# Tuning an antibody against a cupredoxin-like domain

We start with an antibody Fv that rests its heavy-chain loops on the target's strands and neighbouring loops, while its light chain meets the two ends of the target sequence. The target is an EfeO-type cupredoxin-like domain-containing protein from Geodermatophilaceae, possibly just one domain of it.

Target: MGTVTTAEDGVQEVTIQTPDDYVFVPDTFTVAPGRVRLTVQSTAAQATHNFRFTPGAGVEEIPEEIPLLAAGDTETIEFEVTAPGDHPFECSFHVQLGQIGVMTVRG

Starting design: VH: QVQLVQSGAEVKKPGASVKVSCKASGYIFIYFDIHWVRQAPGQGLEWMGWIKPVIGKTNYAQKVQGRVTMTADTSTSTAYMDLRSLRSDDTAVYYCARPGLSSGGAVWGQGTTVTVSS VL: DIVMTQTPLSLSVTPGQPASISCKSSQSLEDSNGDSYLYWYLQKPGQPPQLLIYEASYRASGVPDRFSGSGSGTDFTLKISRVEAEDVGIYYCMQSLEDPYTFGQGTKVEIK

Here is the predicted structure of the unmutated complex.
Amino acid sequence: MGTVTTAEDGVQEVTIQTPDDYVFVPDTFTVAPGRVRLTVQSTAAQATHNFRFTPGAGVEEIPEEIPLLAAGDTETIEFEVTAPGDHPFECSFHVQLGQIGVMTVRG
Amino acid sequence: QVQLVQSGAEVKKPGASVKVSCKASGYIFIYFDIHWVRQAPGQGLEWMGWIKPVIGKTNYAQKVQGRVTMTADTSTSTAYMDLRSLRSDDTAVYYCARPGLSSGGAVWGQGTTVTVSS
Amino acid sequence: DIVMTQTPLSLSVTPGQPASISCKSSQSLEDSNGDSYLYWYLQKPGQPPQLLIYEASYRASGVPDRFSGSGSGTDFTLKISRVEAEDVGIYYCMQSLEDPYTFGQGTKVEIK
């Protein structure tokens, strides 16, 4: 389960997975305002994925992305969020197959 | 602002079907599930199921399994709930809702009264 | 299914006095992170439910600070520090830990 944990220095750590199915697991999670370290783990045997916050969709822009996540790879991005609200995210290759989710920033 | 606007009240006879619409605005429709909840007169809230709009995946409450179909039209940002083989105990106000997210992101439609009477 | 039990089912309050509503679940509503999948709604007469408290203790946007939520595991409480006339309605707790989502029976709050 991709749970959010907070390190002693306040960085919020979360891991999500993406298998050969075109999904994120979990596809939703909640963070507080502050720094976030997001790890995306491919558990796919064959499929190639990516990760980005959907441009123009969130309460603020988060430009950090994983442009390419090959089968079996793990990549990490760090970013900061300040405003409460929703941040839709996607695998830009597979939106139409339902590979989407939402990160929510608590108010 | 995020809104869910539902179709108007319906009066039906037992055995008929009803289809309630729920039009979303103010957000990107495909990113959020739509839930359906009903409330019989003088009673509490009863969850009926959800739909994921982009792929049409659904999960229905056992009590209505087999009689309900939930659909979504992403081109019009509209969700639908079709309840068949209506019985008098299906008389209720039917709500669509987008899940509660932080800072009050939960949004409910205004409700649609469905009355099933002989 | 997770059963949600509210007490009391009805509450008559003098304006300005506190009110407290209990919600008990048949199993823990916490995930491994300690987050509670417990929500409080107010349904004012003739209106759809409106969210008051999410994740057991966080006030939704625009909700007055006289409303507070607390609790964890299986035992949760909604408190209104000073009840006002606009607080009249039926209060529901809800869990979203697992399908089917389930609600408490409701607590009717009225002014005496």
């Amino acid at each position: 389960m991709g749970t959010v944990t907070t390190a002693e220095d306040g960085v919020q750590e979360v891991t999500i997975q993406t298998p050969d199915d075109y999904v994120f697991v979990p596809d939703t999670f909640t963070v507080a305002p502050g720094r976030v370290r997001l790890t995306v783990q491919s558990t796919a045997a064959q499929a190639t994925h990516n990760f980005r916050f959907t441009p123009g969709a969130g309460v603020e822009e988060i430009p950090e992305e994983i442009p390419l996540l090959a089968a079996g790879d793990t990549e990490t991005i760090e970013f900061e969020v300040t405003a409460p609200g929703d941040h839709p995210f996607e695998c830009s290759f597979h939106v139409q197959l339902g590979q989407i989710g939402v990160m929510t920033v608590r108010g | 602002q995020v809104q869910l606007v539902q179709s108007g009240a319906e009066v039906k006879k037992p055995g008929a079907s009803v289809k309630v619409s729920c039009k979303a605005s103010g957000y990107i429709f495909i990113y959020f599930d739509i839930h359906w909840v009903r409330q019989a007169p003088g009673q509490g809230l009863e969850w009926m199921g959800w739909i994921k709009p982009v792929i049409g995946k659904t999960n229905y409450a056992q009590k209505v399994q087999g009689r309900v179909t939930m659909t979504a039209d992403t081109s019009t940002s509209t969700a639908y709930m079709d309840l068949r083989s209506l019985r008098s105990d299906d008389t209720a106000v039917y709500y669509c809702a987008r899940p509660g997210l932080s800072s009050g992101g939960a949004v409910w439609g205004q409700g649609t009264t469905v009355t099933v009477s002989s | 299914d997770i059963v949600m039990t509210q007490t009391p089912l009805s509450l008559s309050v003098t304006p300005g006095q506190p009110a407290s509503i209990s919600c008990k679940s048949s199993q823990s509503l916490e995930d491994s992170n300690g987050d509670s999948y417990l929500y409080w709604y107010l349904q004012k007469p003739g209106q759809p439910p409106q969210l008051l408290i999410y994740e057991a203790s966080y006030r939704a946007s625009g909700v007055p600070d006289r409303f507070s939520g607390s609790g964890s595991g299986t035992d949760f409480t909604l408190k209104i520090s000073r009840v006002e006339a606009e607080d009249v309605g039926i209060y529901y707790c809800m869990q979203s830990l697992e399908d089917p989502y389930t609600f408490g029976q409701g607590t009717k709050v009225e002014i005496k």

Numbering runs sequentially along each chain. Heavy-chain Y31 lies across target P88, I100 and V102 and hydrogen-bonds to target T54 and E90, while light-chain D35 and E55 form salt bridges with target R106. Every structure and binding outcome here is a computational prediction, and none comes from an experiment.

## Heavy-chain L101T and light-chain Y58F

Relative to the start, these substitutions sharply lower predicted affinity. Heavy-chain L101 normally covers target V102 and T104, and light-chain Y58 leans on target R106. The new design has no reliable pose. Threonine may offer too little hydrophobic surface, though the lost tyrosine hydroxyl could also matter.

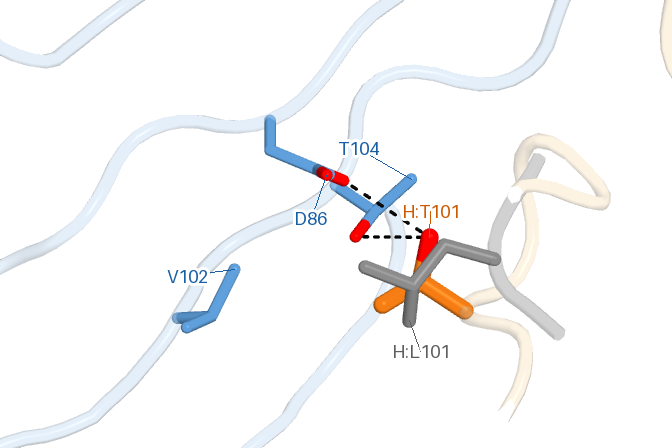
Heavy-chain L101T near target D86, V102 and T104, with the old side chain gray, the new one orange and target residues blue. Dashes in these pictures mark polar contacts in a single prediction; the description keeps to bonds found in a majority of the models.

## Heavy-chain S102L and S103Y

This design is predicted to bind about as readily as the start, which we keep. Heavy-chain position 102 trades target T104 for P84 and R106, and the tyrosine settles against target P84 and G85, but these new contacts bring no clear benefit.

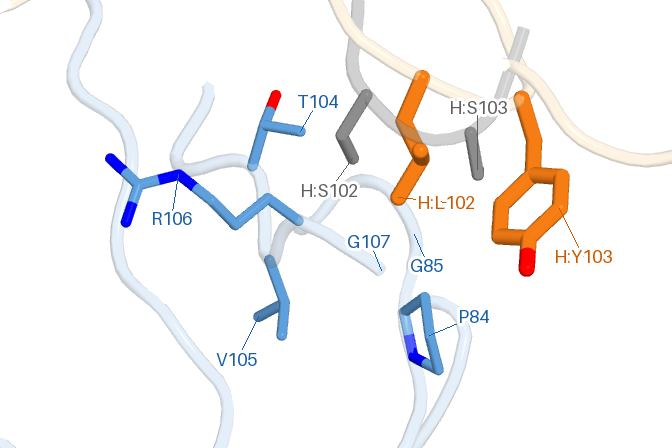
Heavy-chain S102L and S103Y near target P84, G85, T104 and R106.

## Heavy-chain Y31N and F32G

Modelled target engagement is greatly reduced, and the antibody finds no convincing placement. We remove two rings at once: the tyrosine spanning target T54 to V102, and the phenylalanine against target D86 and V102. Asparagine and glycine probably leave too much of that surface uncovered.

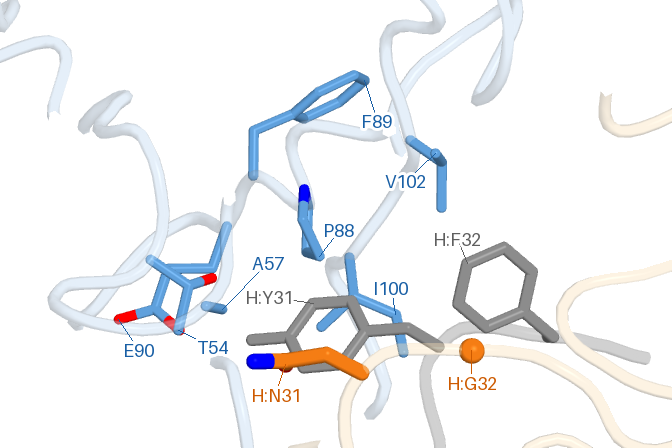
Heavy-chain Y31N and F32G near target T54, P88, E90 and V102.

## Heavy-chain F32E and R98K

Predicted affinity goes down steeply, with no dependable pose. Both original residues lie near target D86, although the arginine only grazes it. Replacing a ring with a carboxylate beside that aspartate plausibly adds repulsion and removes packing.

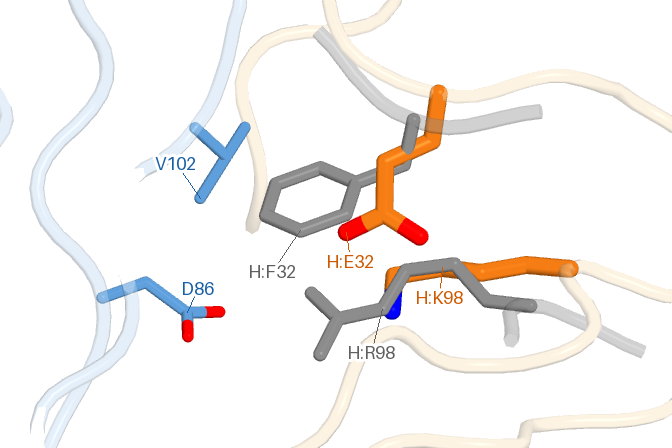
Heavy-chain F32E and R98K near target D86 and V102.

## Heavy-chain F32Y and light-chain E30V

This pair is expected to strengthen the complex, and we carry both forward as the best design so far. Tyrosine keeps the ring against target D86 and V102 and adds a hydrogen bond to D86. That is the likelier explanation, since light-chain position 30 has no steady contact before or after, but neither substitution is tested alone.

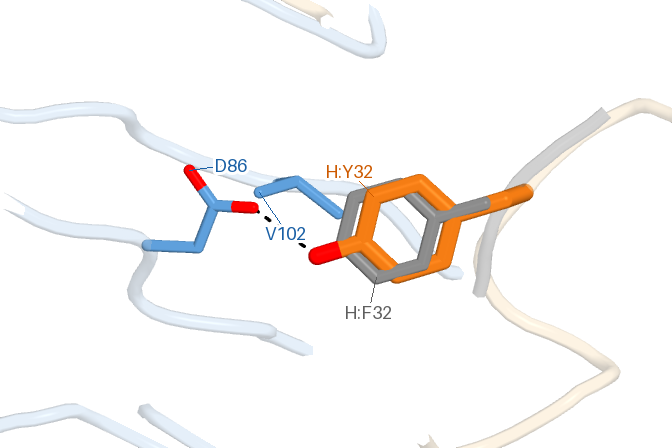
Heavy-chain F32Y near target D86 and V102.

## Heavy-chain Y31V with light-chain E55W and Y58Q

Against the best design so far, these substitutions greatly lower predicted affinity, leaving no trustworthy pose. Valine cannot supply the tyrosine's hydrogen bonds to target T54 and E90, and target R106 loses both a salt-bridge partner and a neighbouring tyrosine. Either site could be responsible.

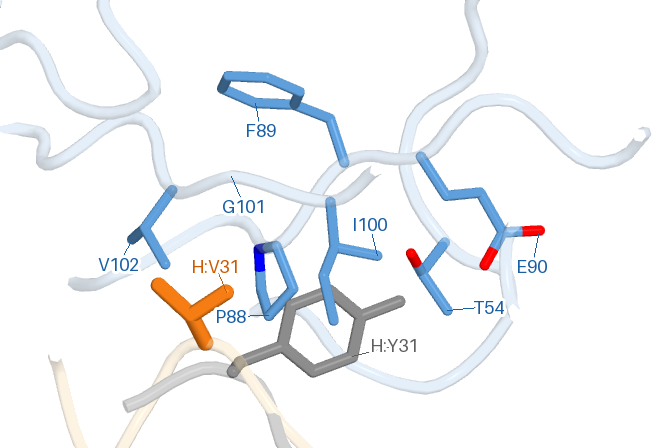
Heavy-chain Y31V near target T54, P88, E90 and I100.

## Heavy-chain K52N and S102L with light-chain Y37L

This design is predicted to bind far less readily, and its placement is uncertain. In the best design so far, heavy-chain S102 hydrogen-bonds to target T30, which a leucine side chain cannot do. Yet leucine is tolerated in the earlier pairing with heavy-chain S103Y. Heavy-chain K52 only brushes target D27, and light-chain Y37 has no steady contact, so the contacts leave this loss largely unexplained.

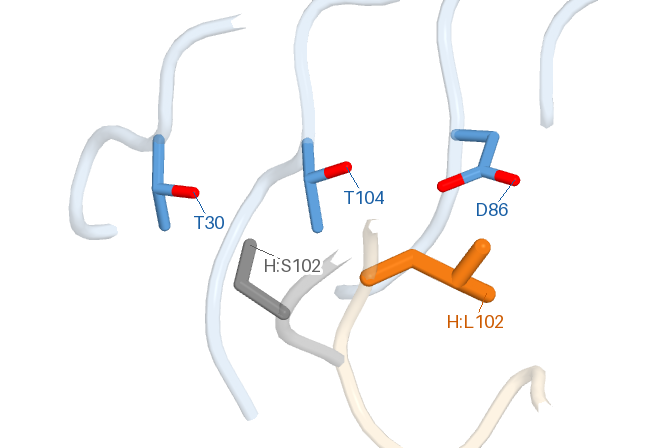
Heavy-chain S102L near target T30, D86 and T104.

## Heavy-chain I28W, S102N and S103Y

Computed engagement improves, and all three join the best design so far. Where isoleucine meets only target A57, tryptophan also reaches T54. Asparagine keeps the hydrogen bond to target T30 and touches T104. Tyrosine replaces a scarcely engaged serine and lies against target P84 and G107. The larger rings may help by covering more surface.

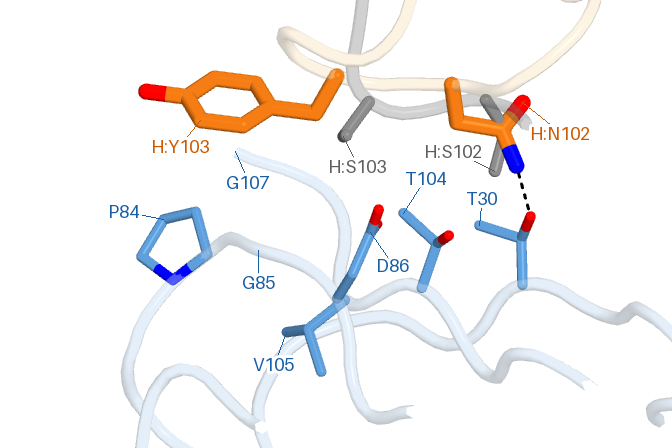
Heavy-chain S103Y and S102N near target T30, P84, T104 and G107.

## Heavy-chain N102H with light-chain Y54E and Y58W

Predicted affinity stays about the same, so we adopt none of these. Histidine gives up target T30 and T104, glutamate loses faint contacts with target R106 and G107, and tryptophan keeps a ring against R106. The hydrogen bond to T30 therefore looks dispensable.

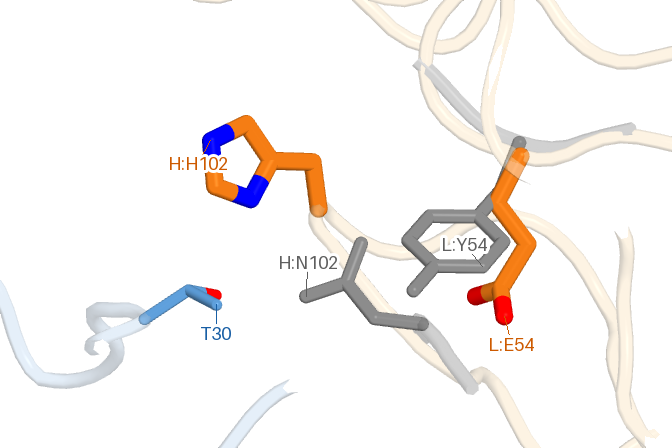
Heavy-chain N102H and light-chain Y54E with target T30, the old binder laid onto the new pose.

## Heavy-chain N102S and G104S

These substitutions are expected to strengthen the complex, and both are carried forward. Heavy-chain position 102 returns to serine, still touching target T104 but no longer bonding to T30. At heavy-chain position 104, where glycine makes no steady contact, serine hydrogen-bonds to target D86. A second hydroxyl for that carboxylate plausibly explains the gain, though the reversion may contribute.

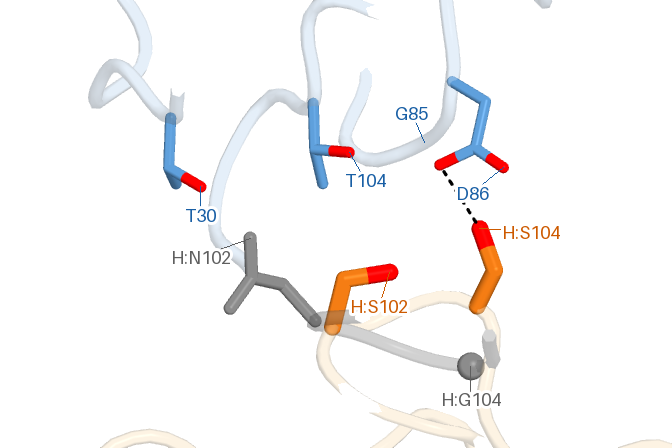
Heavy-chain N102S and G104S near target T30, D86 and T104.

## Heavy-chain I30P and Y31H with light-chain Y58D

Compared with the best design so far, this set lowers predicted affinity. Proline loosens the isoleucine's contact with target I100, and aspartate loses the tyrosine's contact with target R106 despite its complementary charge. Histidine retains target T54, P88 and I100, but bonds to the F89 backbone in place of E90. Keeping a ring there may limit the damage.

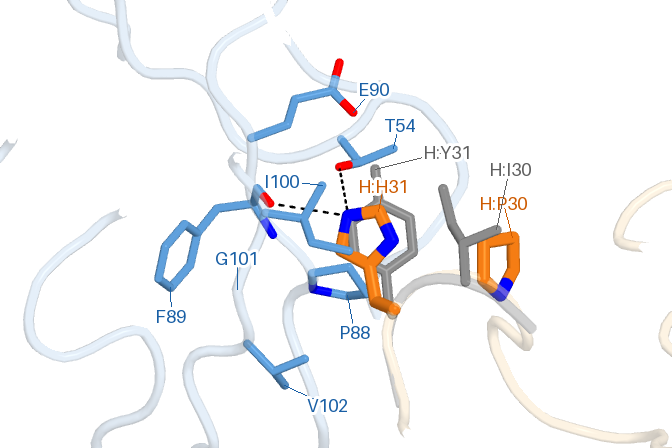
Heavy-chain Y31H and I30P near target T54, F89, E90 and I100.

## Heavy-chain Y31I and S104F with light-chain D35N

This design is modelled as binding much less readily, with no settled pose. Isoleucine and phenylalanine lack the hydroxyls of the residues they replace, which bond to target T54, E90 and D86. Those losses probably matter more than light-chain D35, which by now only skims target R106.

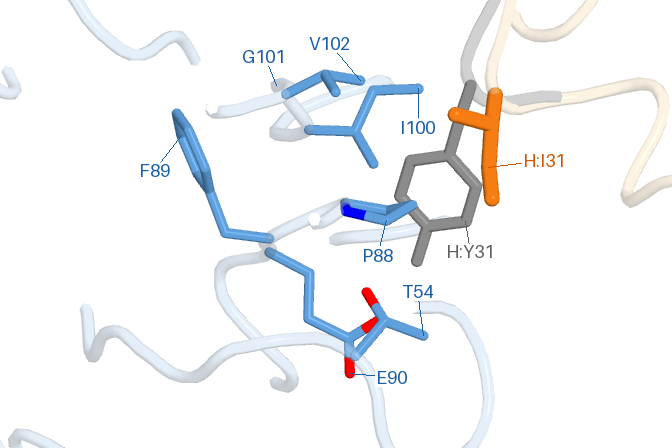
Heavy-chain Y31I near target T54, P88, E90 and I100.

## Heavy-chain Y31W and light-chain E55K

Predicted engagement is greatly reduced. Tryptophan still covers the tyrosine's patch, but exchanges hydrogen bonds with target T54 and E90 for backbone bonds to F89 and G101. Lysine removes the salt bridge to target R106 and barely reaches target T30. The charge reversal is a likely cause, though we cannot clear the tryptophan.

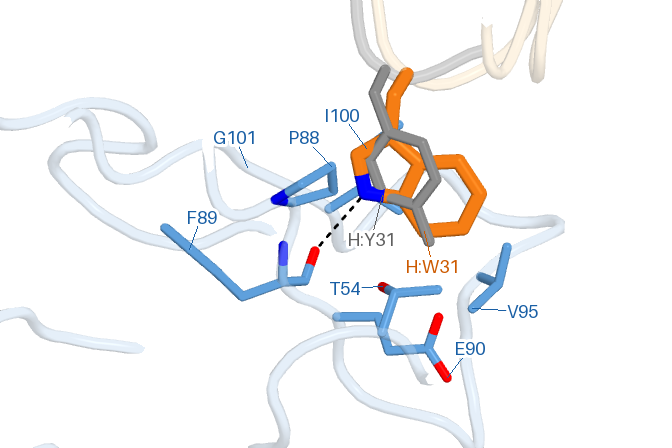
Heavy-chain Y31W near target T54, F89, E90 and G101.

## Heavy-chain W28E and light-chain Y58Q

Predicted affinity falls a long way. Glutamate loses target T54 and only grazes A57, while glutamine keeps just a trace of the contact with target R106. New contacts elsewhere, including heavy-chain I55 against target L97, apparently cannot make up for two aromatic faces.

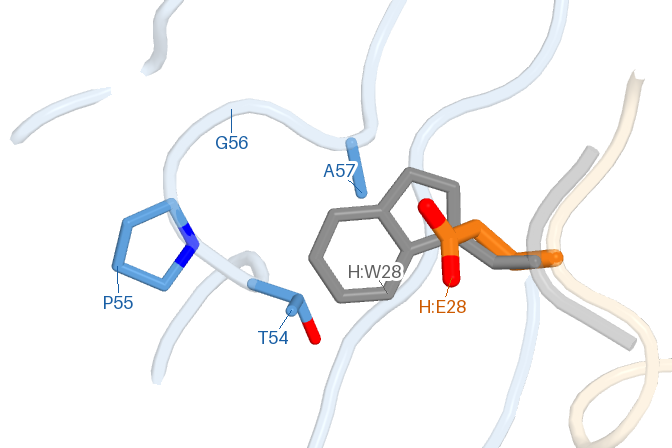
Heavy-chain W28E near target T54, P55, G56 and A57.

## Heavy-chain W28I and Y32F

Restoring these starting residues is expected to weaken the complex greatly. Isoleucine keeps target A57 but loses T54, and phenylalanine keeps its packing but loses the hydrogen bond to target D86. This supports the tryptophan and tyrosine as a pair, without telling us each one's share.

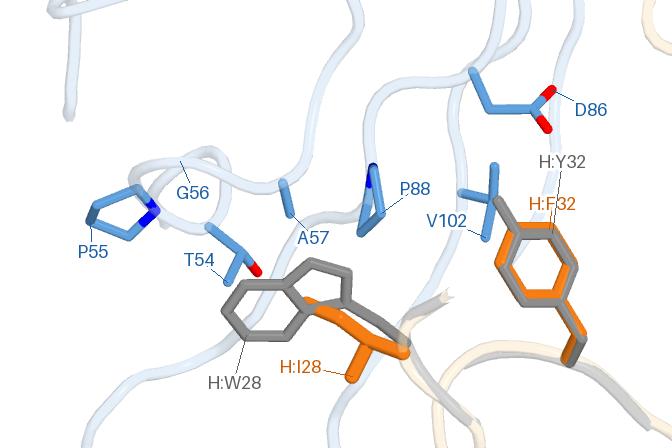
Heavy-chain Y32F and W28I near target T54, A57, D86 and V102.

## Heavy-chain Y32E and Y103H

With the best design so far as our baseline, this pair sharply lowers predicted affinity, and no credible pose emerges. Glutamate again puts a negative charge at a position facing target D86, a likely source of repulsion. Histidine may also cover target P84 and G107 less well than tyrosine.

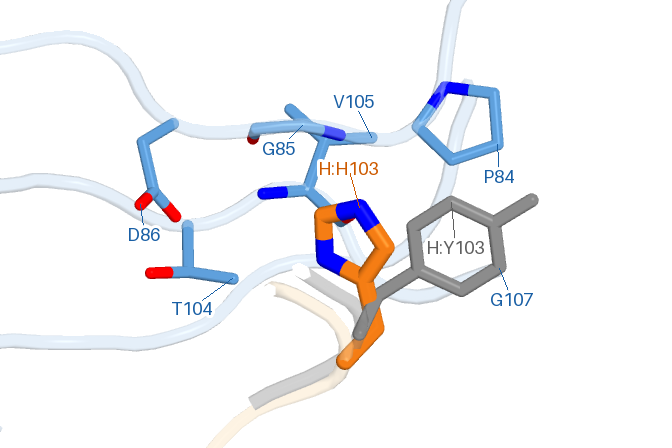
Heavy-chain Y103H near target P84, G85 and G107.

## Heavy-chain I28W, F32Y, S103Y and G104S with light-chain E30V

The best design overall carries these five substitutions. It is predicted to bind far better than the start, with moderate confidence in the modelled interface.

Final design: VH: QVQLVQSGAEVKKPGASVKVSCKASGYWFIYYDIHWVRQAPGQGLEWMGWIKPVIGKTNYAQKVQGRVTMTADTSTSTAYMDLRSLRSDDTAVYYCARPGLSYSGAVWGQGTTVTVSS VL: DIVMTQTPLSLSVTPGQPASISCKSSQSLVDSNGDSYLYWYLQKPGQPPQLLIYEASYRASGVPDRFSGSGSGTDFTLKISRVEAEDVGIYYCMQSLEDPYTFGQGTKVEIK

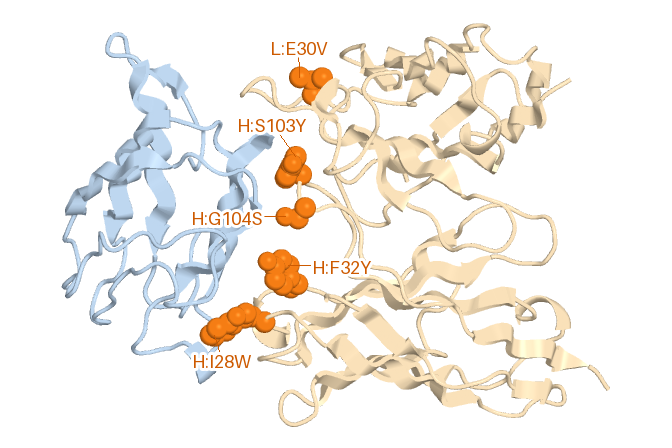
The whole final complex, with the target pale blue, the binder pale orange and side chains that differ from the start as orange spheres.

So what does this target want? The predictions favor an aromatic first heavy-chain loop: W28 against target T54 and A57, Y31 over target P88 and I100 while bonding to T54 and E90, and Y32 against target D86 and V102. They also favor hydroxyls around target D86, supplied by heavy-chain Y32 and S104. Heavy-chain Y103 extends the interface to target P84, while heavy-chain position 102 seems more forgiving. At target R106, the preferred partners are an acid at light-chain position 55 and an aromatic ring at light-chain position 58.

Because the substitutions come in groups, the cautions are inferences too. The predictions argue against acids at heavy-chain positions 28 and 32, a positive charge at light-chain position 55, and nonaromatic polar residues at light-chain position 58. They also favor leaving heavy-chain Y31 alone, since every design that replaces it is predicted to bind less well.